# Nanobody mutations at a helical surface of a Prevotellaceae four-helix bundle protein

The nanobody covers a mostly helical surface of a Prevotellaceae four-helix bundle protein, where charged and polar side chains surround a small hydrophobic patch. All structures and binding outcomes here come from computation, not measurement.

Target sequence: MNDFYYKKLDAYKIAKEFTIYVYSLIRKFPPFEQYALCDQLRRATVSVPSNIAEGMGRMAIKERVHFLEISYASMTEALCQLDISESLGYITLEELQNAEEISDRLGRVMSGLRKSLNDKLNINQG

Starting nanobody: QVQLQESGGGLVQPGGSLRLSCAASGTIYLSPAMGWYRQAPGKERELVASIIRDSRTYYAESVEGRFTISRDNVKNTLYLQMNSLKPEDTAMYYCRDDVDRSWGQGTQVTVSS

The predicted pose of the binder on its target:
Amino acid sequence: MNDFYYKKLDAYKIAKEFTIYVYSLIRKFPPFEQYALCDQLRRATVSVPSNIAEGMGRMAIKERVHFLEISYASMTEALCQLDISESLGYITLEELQNAEEISDRLGRVMSGLRKSLNDKLNINQG
Amino acid sequence: QVQLQESGGGLVQPGGSLRLSCAASGTIYLSPAMGWYRQAPGKERELVASIIRDSRTYYAESVEGRFTISRDNVKNTLYLQMNSLKPEDTAMYYCRDDVDRSWGQGTQVTVSS
Repeated sequence: MNDFYYKKLDAYKIAKEFTIYVYSLIRKFPPFEQYALCDQLRRATVSVPSNIAEGMGRMAIKERVHFLEISYASMTEALCQLDISESLGYITLEELQNAEEISDRLGRVMSGLRKSLNDKLNINQG
Repeated sequence: QVQLQESGGGLVQPGGSLRLSCAASGTIYLSPAMGWYRQAPGKERELVASIIRDSRTYYAESVEGRFTISRDNVKNTLYLQMNSLKPEDTAMYYCRDDVDRSWGQGTQVTVSS
């Protein structure tokens, strides 16, 4: 039995860390952004751990890989929105850089997991 | 906030074609990850096709080679071109924003002689 229960995955733990950190930043955004940039950023941010968890509940390895890729795309979208937020003055450069550091760790772990799953696809075919 | 509206379903004979459309409103752009799902009577909803941005696609084995997912970022519309339709493709088809995890209302596709 694989130990890919999503709560125990490093990818999920770091995605959760990313989510918690970004939510702490959102608390400081101007109220007029609540249903604009904040709404988009919250959705993209929560999507990161959510899609990791959804993928790990899928039976087909190909689907697991695809949901991991969706999670990665969501992380990139959130980072783009945070970069814009720094330029608008809603977060500091240091806060943006911290989010980028967490996402760099997450990206490396997600890439490793993606490779591991793809290797299982090749073994099953062979 | 994002609202998805599917269209293009209908009754078609085996071997025929349909093109489904999903118009997104309440947003200025389509989500980077969009998908088509389907649910046949008595079955669970299943992923049919997905696209990340303009290039990375996924297709369920049962539809690969027959269905093509695409997106028009100017019109904020997701498409599913369905060719060589079979009775087992009969289902309610749903558009989903896979980042926002929100669903459309669905459009019925029925493949019957």

Numbering runs sequentially along each chain, without an antibody scheme. Every mutation is in the binder, and each candidate is made from and compared with the parent, the best design so far.

1. S50N/R56K/Y58W alters CDR2, where Ser50 hydrogen-bonds to target His66, Arg56 forms a salt bridge with target Glu69, and Tyr58 lies against target Lys62, Glu63 and His66. The combination greatly impairs predicted binding. No reliable pose emerges, and the loss cannot be assigned to one mutation.

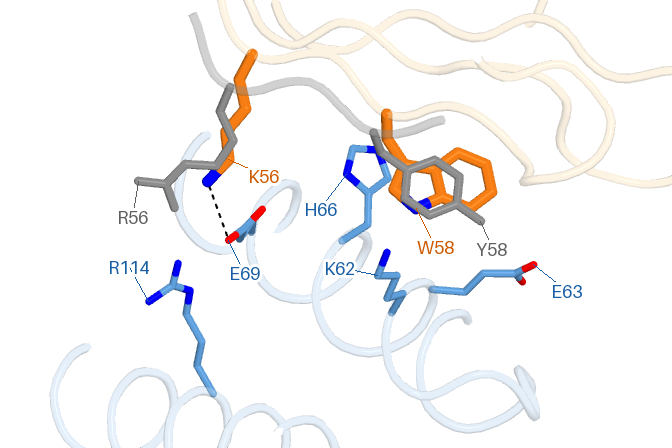
Y58W and R56K, with old side chains gray and new ones orange, beside target Lys62, Glu63, His66, Glu69 and Arg114 in blue. Only one of the repeated predictions is pictured each time, with dashes for its possible hydrogen bonds; the description keeps to bonds found in a majority of the models.

2. P32T replaces a CDR1 proline that rests on target Glu77. Relative to the parent, it makes a far better predicted binder and is carried forward. Thr32 hydrogen-bonds to Glu77, probably helping because it offers the carboxylate a donor that proline lacks. Binder Arg101 also gains packing against target Glu54.

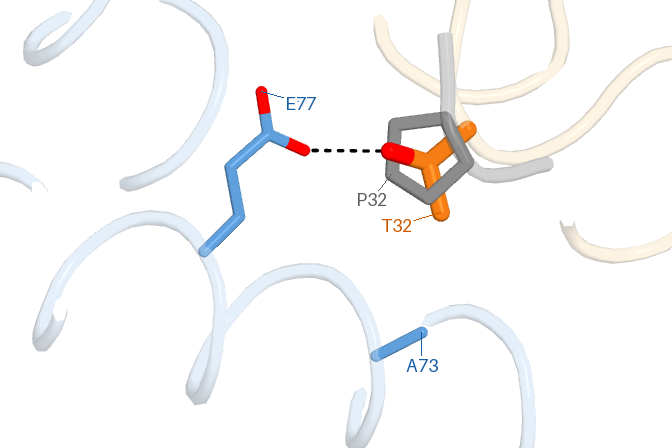
P32T beside target Ala73 and Glu77.

3. S50R/D98K changes Ser50, the partner of target His66, and CDR3 Asp98, which touches target Ile70 and makes a backbone hydrogen bond to target Asn51. Predicted binding is sharply down. The pose is uncertain, but two long cationic side chains may crowd sites that held short ones.

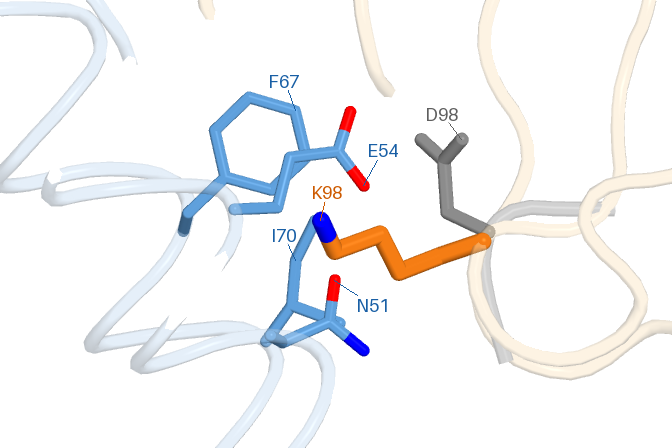
D98K, laid onto the parent's pose, with target Asn51, Glu54, Phe67 and Ile70.

4. S50N/Y58E/R96Q replaces two residues that contact target His66, along with Arg96, which pairs with target Glu54. The set severely weakens modelled binding and yields no dependable structure. Losing an aromatic ring, losing a salt bridge and placing an acid near target Glu63 could each contribute.

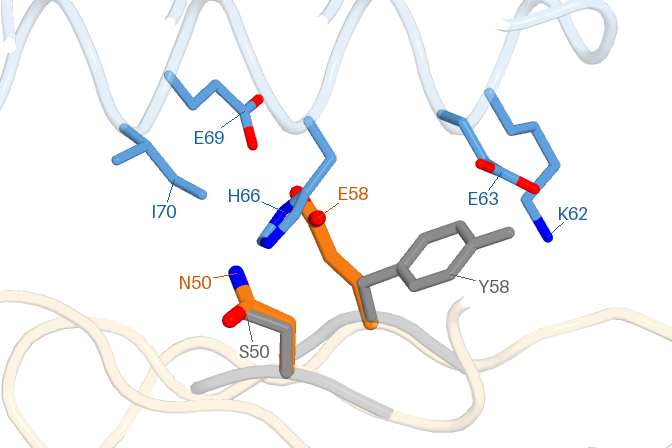
Y58E and S50N, laid onto the parent's pose, near target Lys62, Glu63 and His66.

5. I28T/T32P changes Ile28, which has no stable target contact, and Thr32, which hydrogen-bonds to target Glu77. The candidate is a far poorer predicted binder than the parent. Pro32 only grazes Glu77, and binder Leu47 loses its packing against target Phe67. Given candidate 2, the proline is the likely cause.

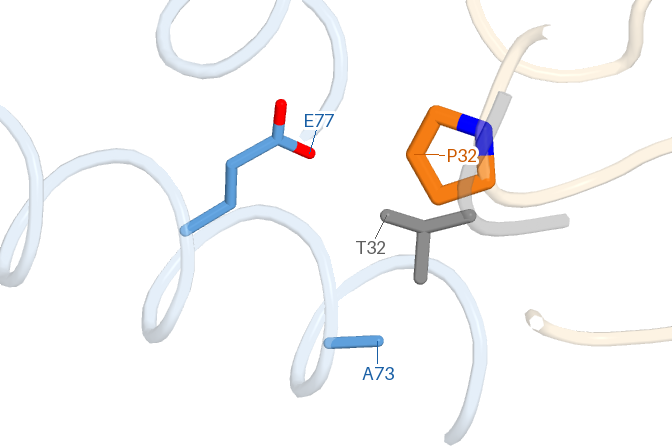
T32P beside target Ala73 and Glu77.

6. D98N/V99T alters CDR3, where Asp98 and Val99 make backbone hydrogen bonds to target Asn51 and Ser47, respectively. Computed binding is down. Asn98 keeps the aspartate's contacts, while Thr99 touches Ser47 without the hydrogen bond. That loss may outweigh a new hydrogen bond between binder Tyr29 and target Gln40.

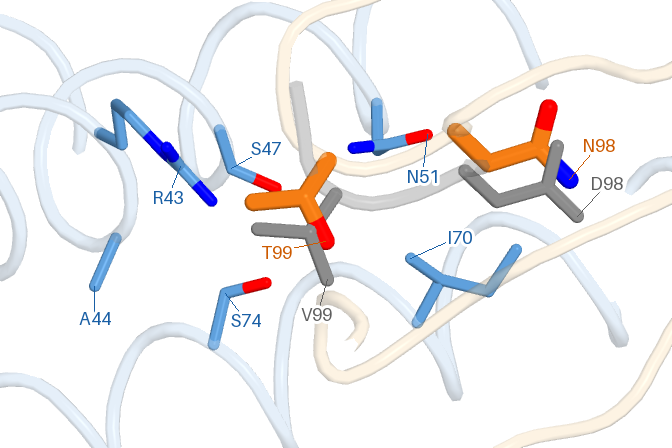
D98N and V99T near target Arg43, Ser47, Asn51 and Ile70.

7. S50H exchanges the serine that sits against target His66 and hydrogen-bonds to it. This mutation alone greatly impairs predicted binding, leaving no trustworthy pose. The site probably has room only for a small side chain, consistent with the candidates carrying asparagine or arginine here.

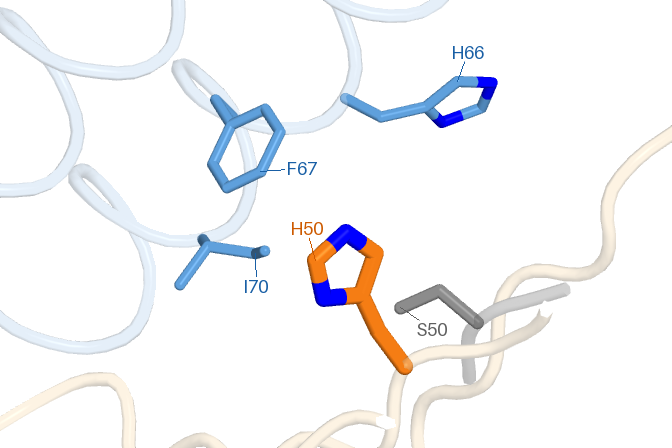
S50H beside target His66, Phe67 and Ile70.

8. A33E replaces a CDR1 alanine whose methyl group meets target Ile70. The result is a much poorer binder in the prediction, with no reliable placement. Glutamate presumably brings too much bulk and charge to a close hydrophobic contact.

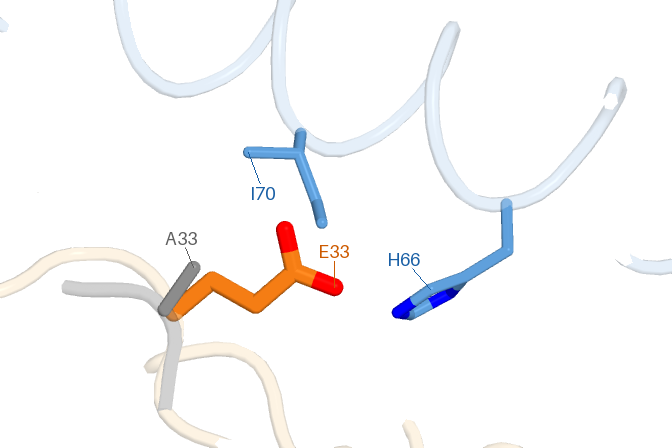
A33E, laid onto the parent's pose, with target His66 and Ile70.

9. T32Y/R56N/Y58F changes Thr32, bonded to target Glu77; Arg56, paired with target Glu69 but near target Arg114; and Tyr58, against target Lys62, Glu63 and His66. Predicted binding is up, and this candidate becomes the parent. Tyr32 spreads over target Ala73, Ser74 and Glu77 and hydrogen-bonds to Ser74, Phe58 preserves the ring packing, and Asn56 scarcely reaches Glu69. Binder Arg53 gains a salt bridge to Glu77 and Val99 meets target Arg43, while binder Asp100 and Arg101 lose some packing. Broader contact at position 32 and less repulsion from Arg114 may both help, though neither is isolated.

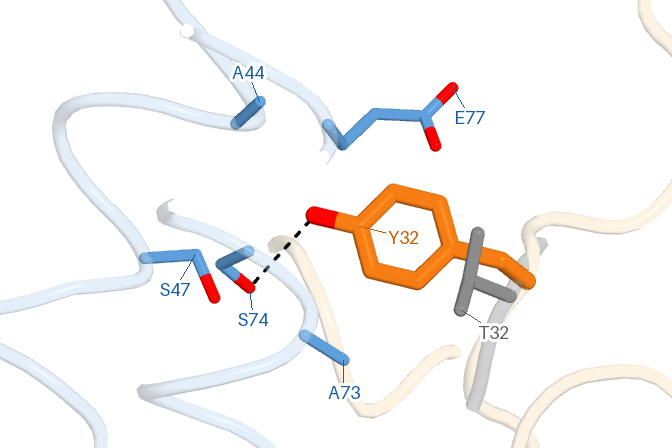
T32Y among target Ala44, Ser47, Ala73, Ser74 and Glu77.

10. S31T/D98N alters Ser31, which brushes target Arg43, and Asp98, which contacts target Asn51 and Ile70. The pair hardly moves predicted binding and is not kept. Thr31 makes no persistent contact, and Asn98 again mimics aspartate, which hints that V99T was the costly part of candidate 6.

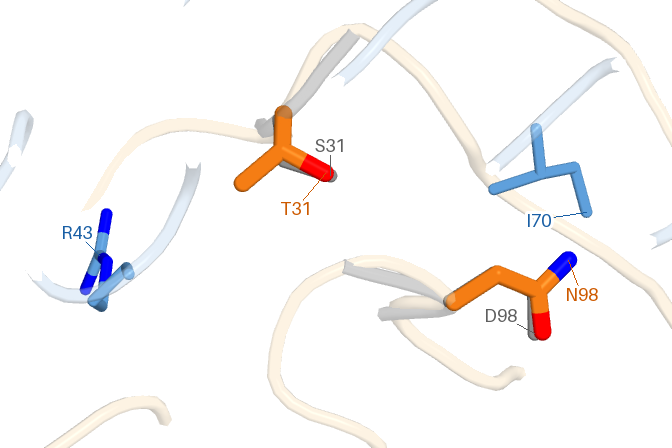
D98N and S31T with target Arg43 and Ile70.

11. I28T/D100E changes two neighbours of target Arg43: Ile28 grazes it, and Asp100 forms a salt bridge with it. The candidate is a roughly equivalent predicted binder, so the parent stays. Thr28 has no regular contact, Glu100 keeps the bridge and adds packing, and binder Arg101 settles against target Glu54. The added contacts bring no evident benefit.

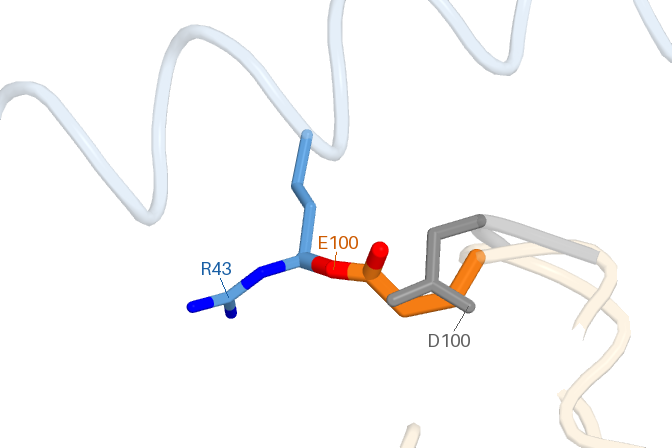
D100E beside target Arg43.

12. F58W/D97K enlarges the ring lying on target Lys62, Glu63 and His66 and reverses the charge of Asp97, which pairs with target Arg43. Modelled binding is far down, and the pose is unresolved. Lysine may repel Arg43, and tryptophan, also present in candidate 1, may be too large.

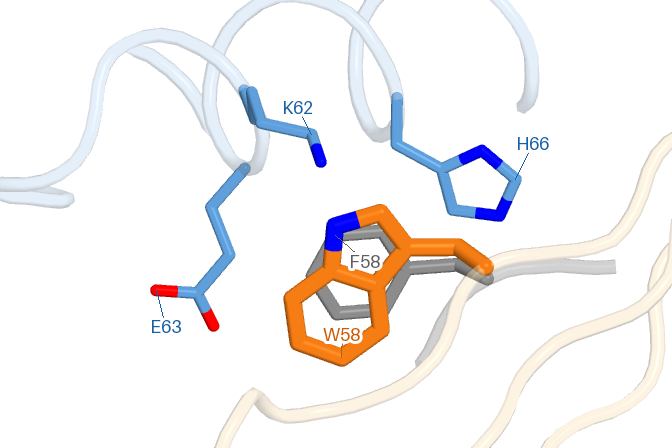
F58W beside target Lys62, Glu63 and His66.

13. I52Y/D98Y replaces Ile52, seated on target His66, Glu69 and Ile70, and Asp98, which contacts target Asn51 and Ile70. The pair strongly impairs predicted binding. No dependable complex results, possibly because the two rings overfill the space around Ile70.

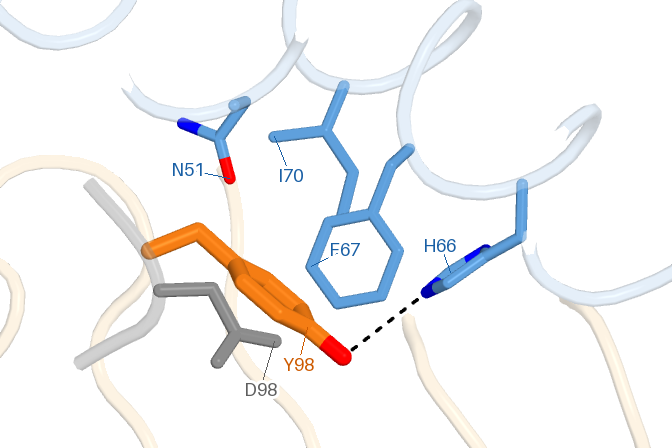
D98Y among target Asn51, His66, Phe67 and Ile70.

14. I28T/R101K changes Ile28, marginally in contact with target Arg43, and CDR3 Arg101, which forms a salt bridge with target Glu54. Relative to the parent, this makes a better predicted binder, and both mutations are kept. Lys101 retains the bridge and adds a hydrogen bond to target Asn51, whereas Thr28 has no lasting contact. Lysine is the likelier contributor, although it is not tested alone.

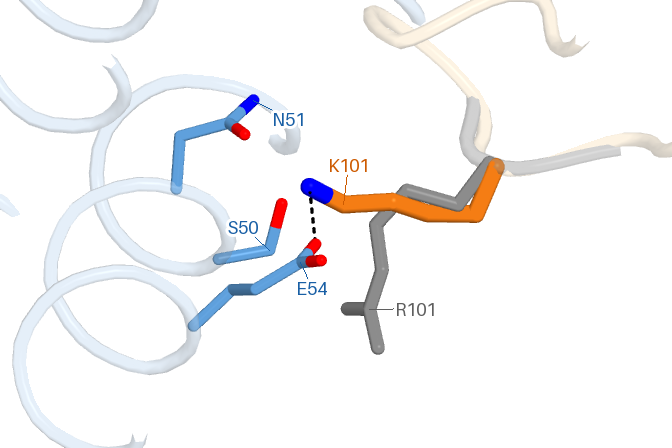
R101K beside target Ser50, Asn51 and Glu54.

15. R53G removes the CDR2 side chain that pairs with target Glu77. Expected binding is down against the parent. Gly53 makes no stable target contact, so the lost salt bridge is the probable cause, perhaps together with a more flexible loop.

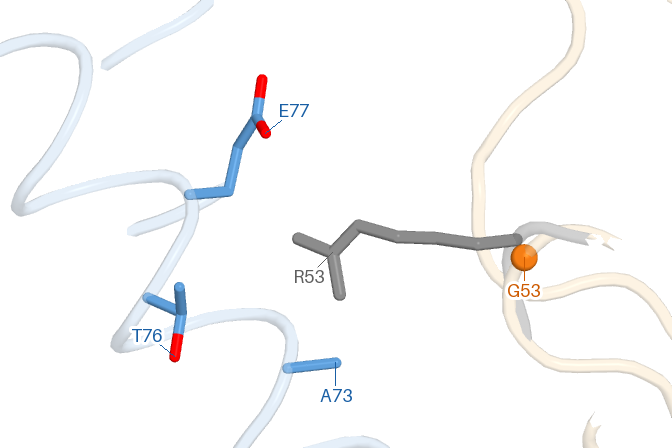
R53G near target Ala73, Thr76 and Glu77.

16. Y32T/R53Q/D98L replaces Tyr32, on target Ala73, Ser74 and Glu77; Arg53, paired with that glutamate; and Asp98, by target Asn51 and Ile70. The candidate is a far poorer predicted binder and cannot be placed reliably. Weakening both contacts with Glu77 may matter, as may the bulkier, nonpolar leucine.

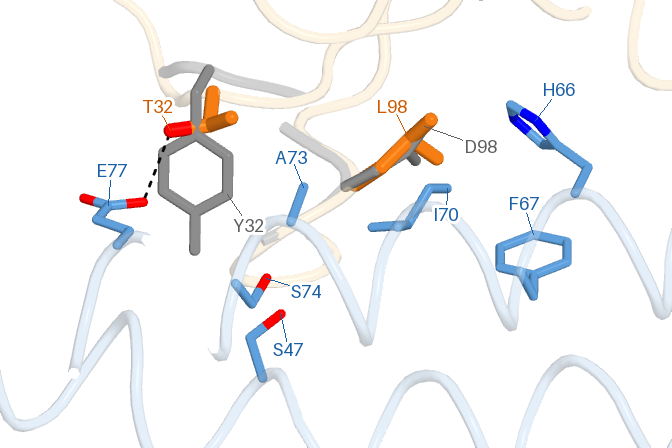
Y32T and D98L near target Ile70, Ala73, Ser74 and Glu77.

The best design overall is candidate 14, which carries I28T/P32Y/R56N/Y58F/R101K relative to the start. Its predicted binding is far better than the starting nanobody's, and its interface is modelled with confidence.

Final nanobody: QVQLQESGGGLVQPGGSLRLSCAASGTTYLSYAMGWYRQAPGKERELVASIIRDSNTFYAESVEGRFTISRDNVKNTLYLQMNSLKPEDTAMYYCRDDVDKSWGQGTQVTVSS

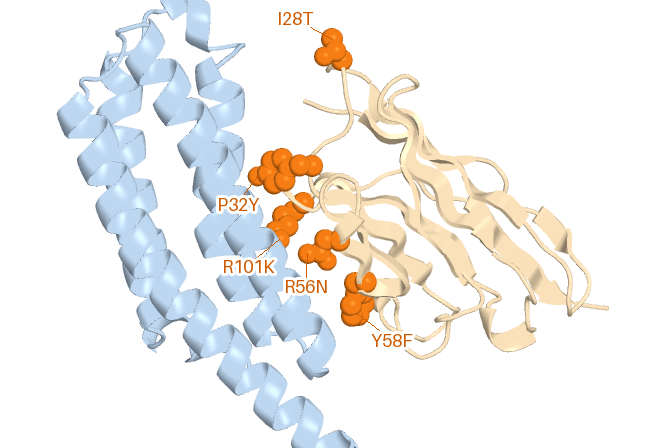
The final complex, with the target pale blue, the binder pale orange and side chains that differ from the start as orange spheres.

The predictions favor a compact, uncharged binder surface over target His66, Phe67 and Ile70: small Ala33 and Ser50, aliphatic Leu47 and Ile52, and phenylalanine or tyrosine at position 58. Near target Ser74 and Glu77, they favor a hydroxyl-bearing side chain at binder position 32, tyrosine in the best design, supported by Arg53. In CDR3 they favor complementary charges, with acids at 97 and 100 facing target Arg43, and Arg96 and Lys101 facing target Glu54. Aspartate at 98, or apparently asparagine, suits the site by target Asn51.

The predictions argue against bulk at binder position 50, glutamate at 33, proline at 32 and glycine at 53. Large residues at 98, tyrosine at 52, tryptophan or glutamate at 58 and lysine at 97 also look unfavorable, though that evidence comes only from combined mutations.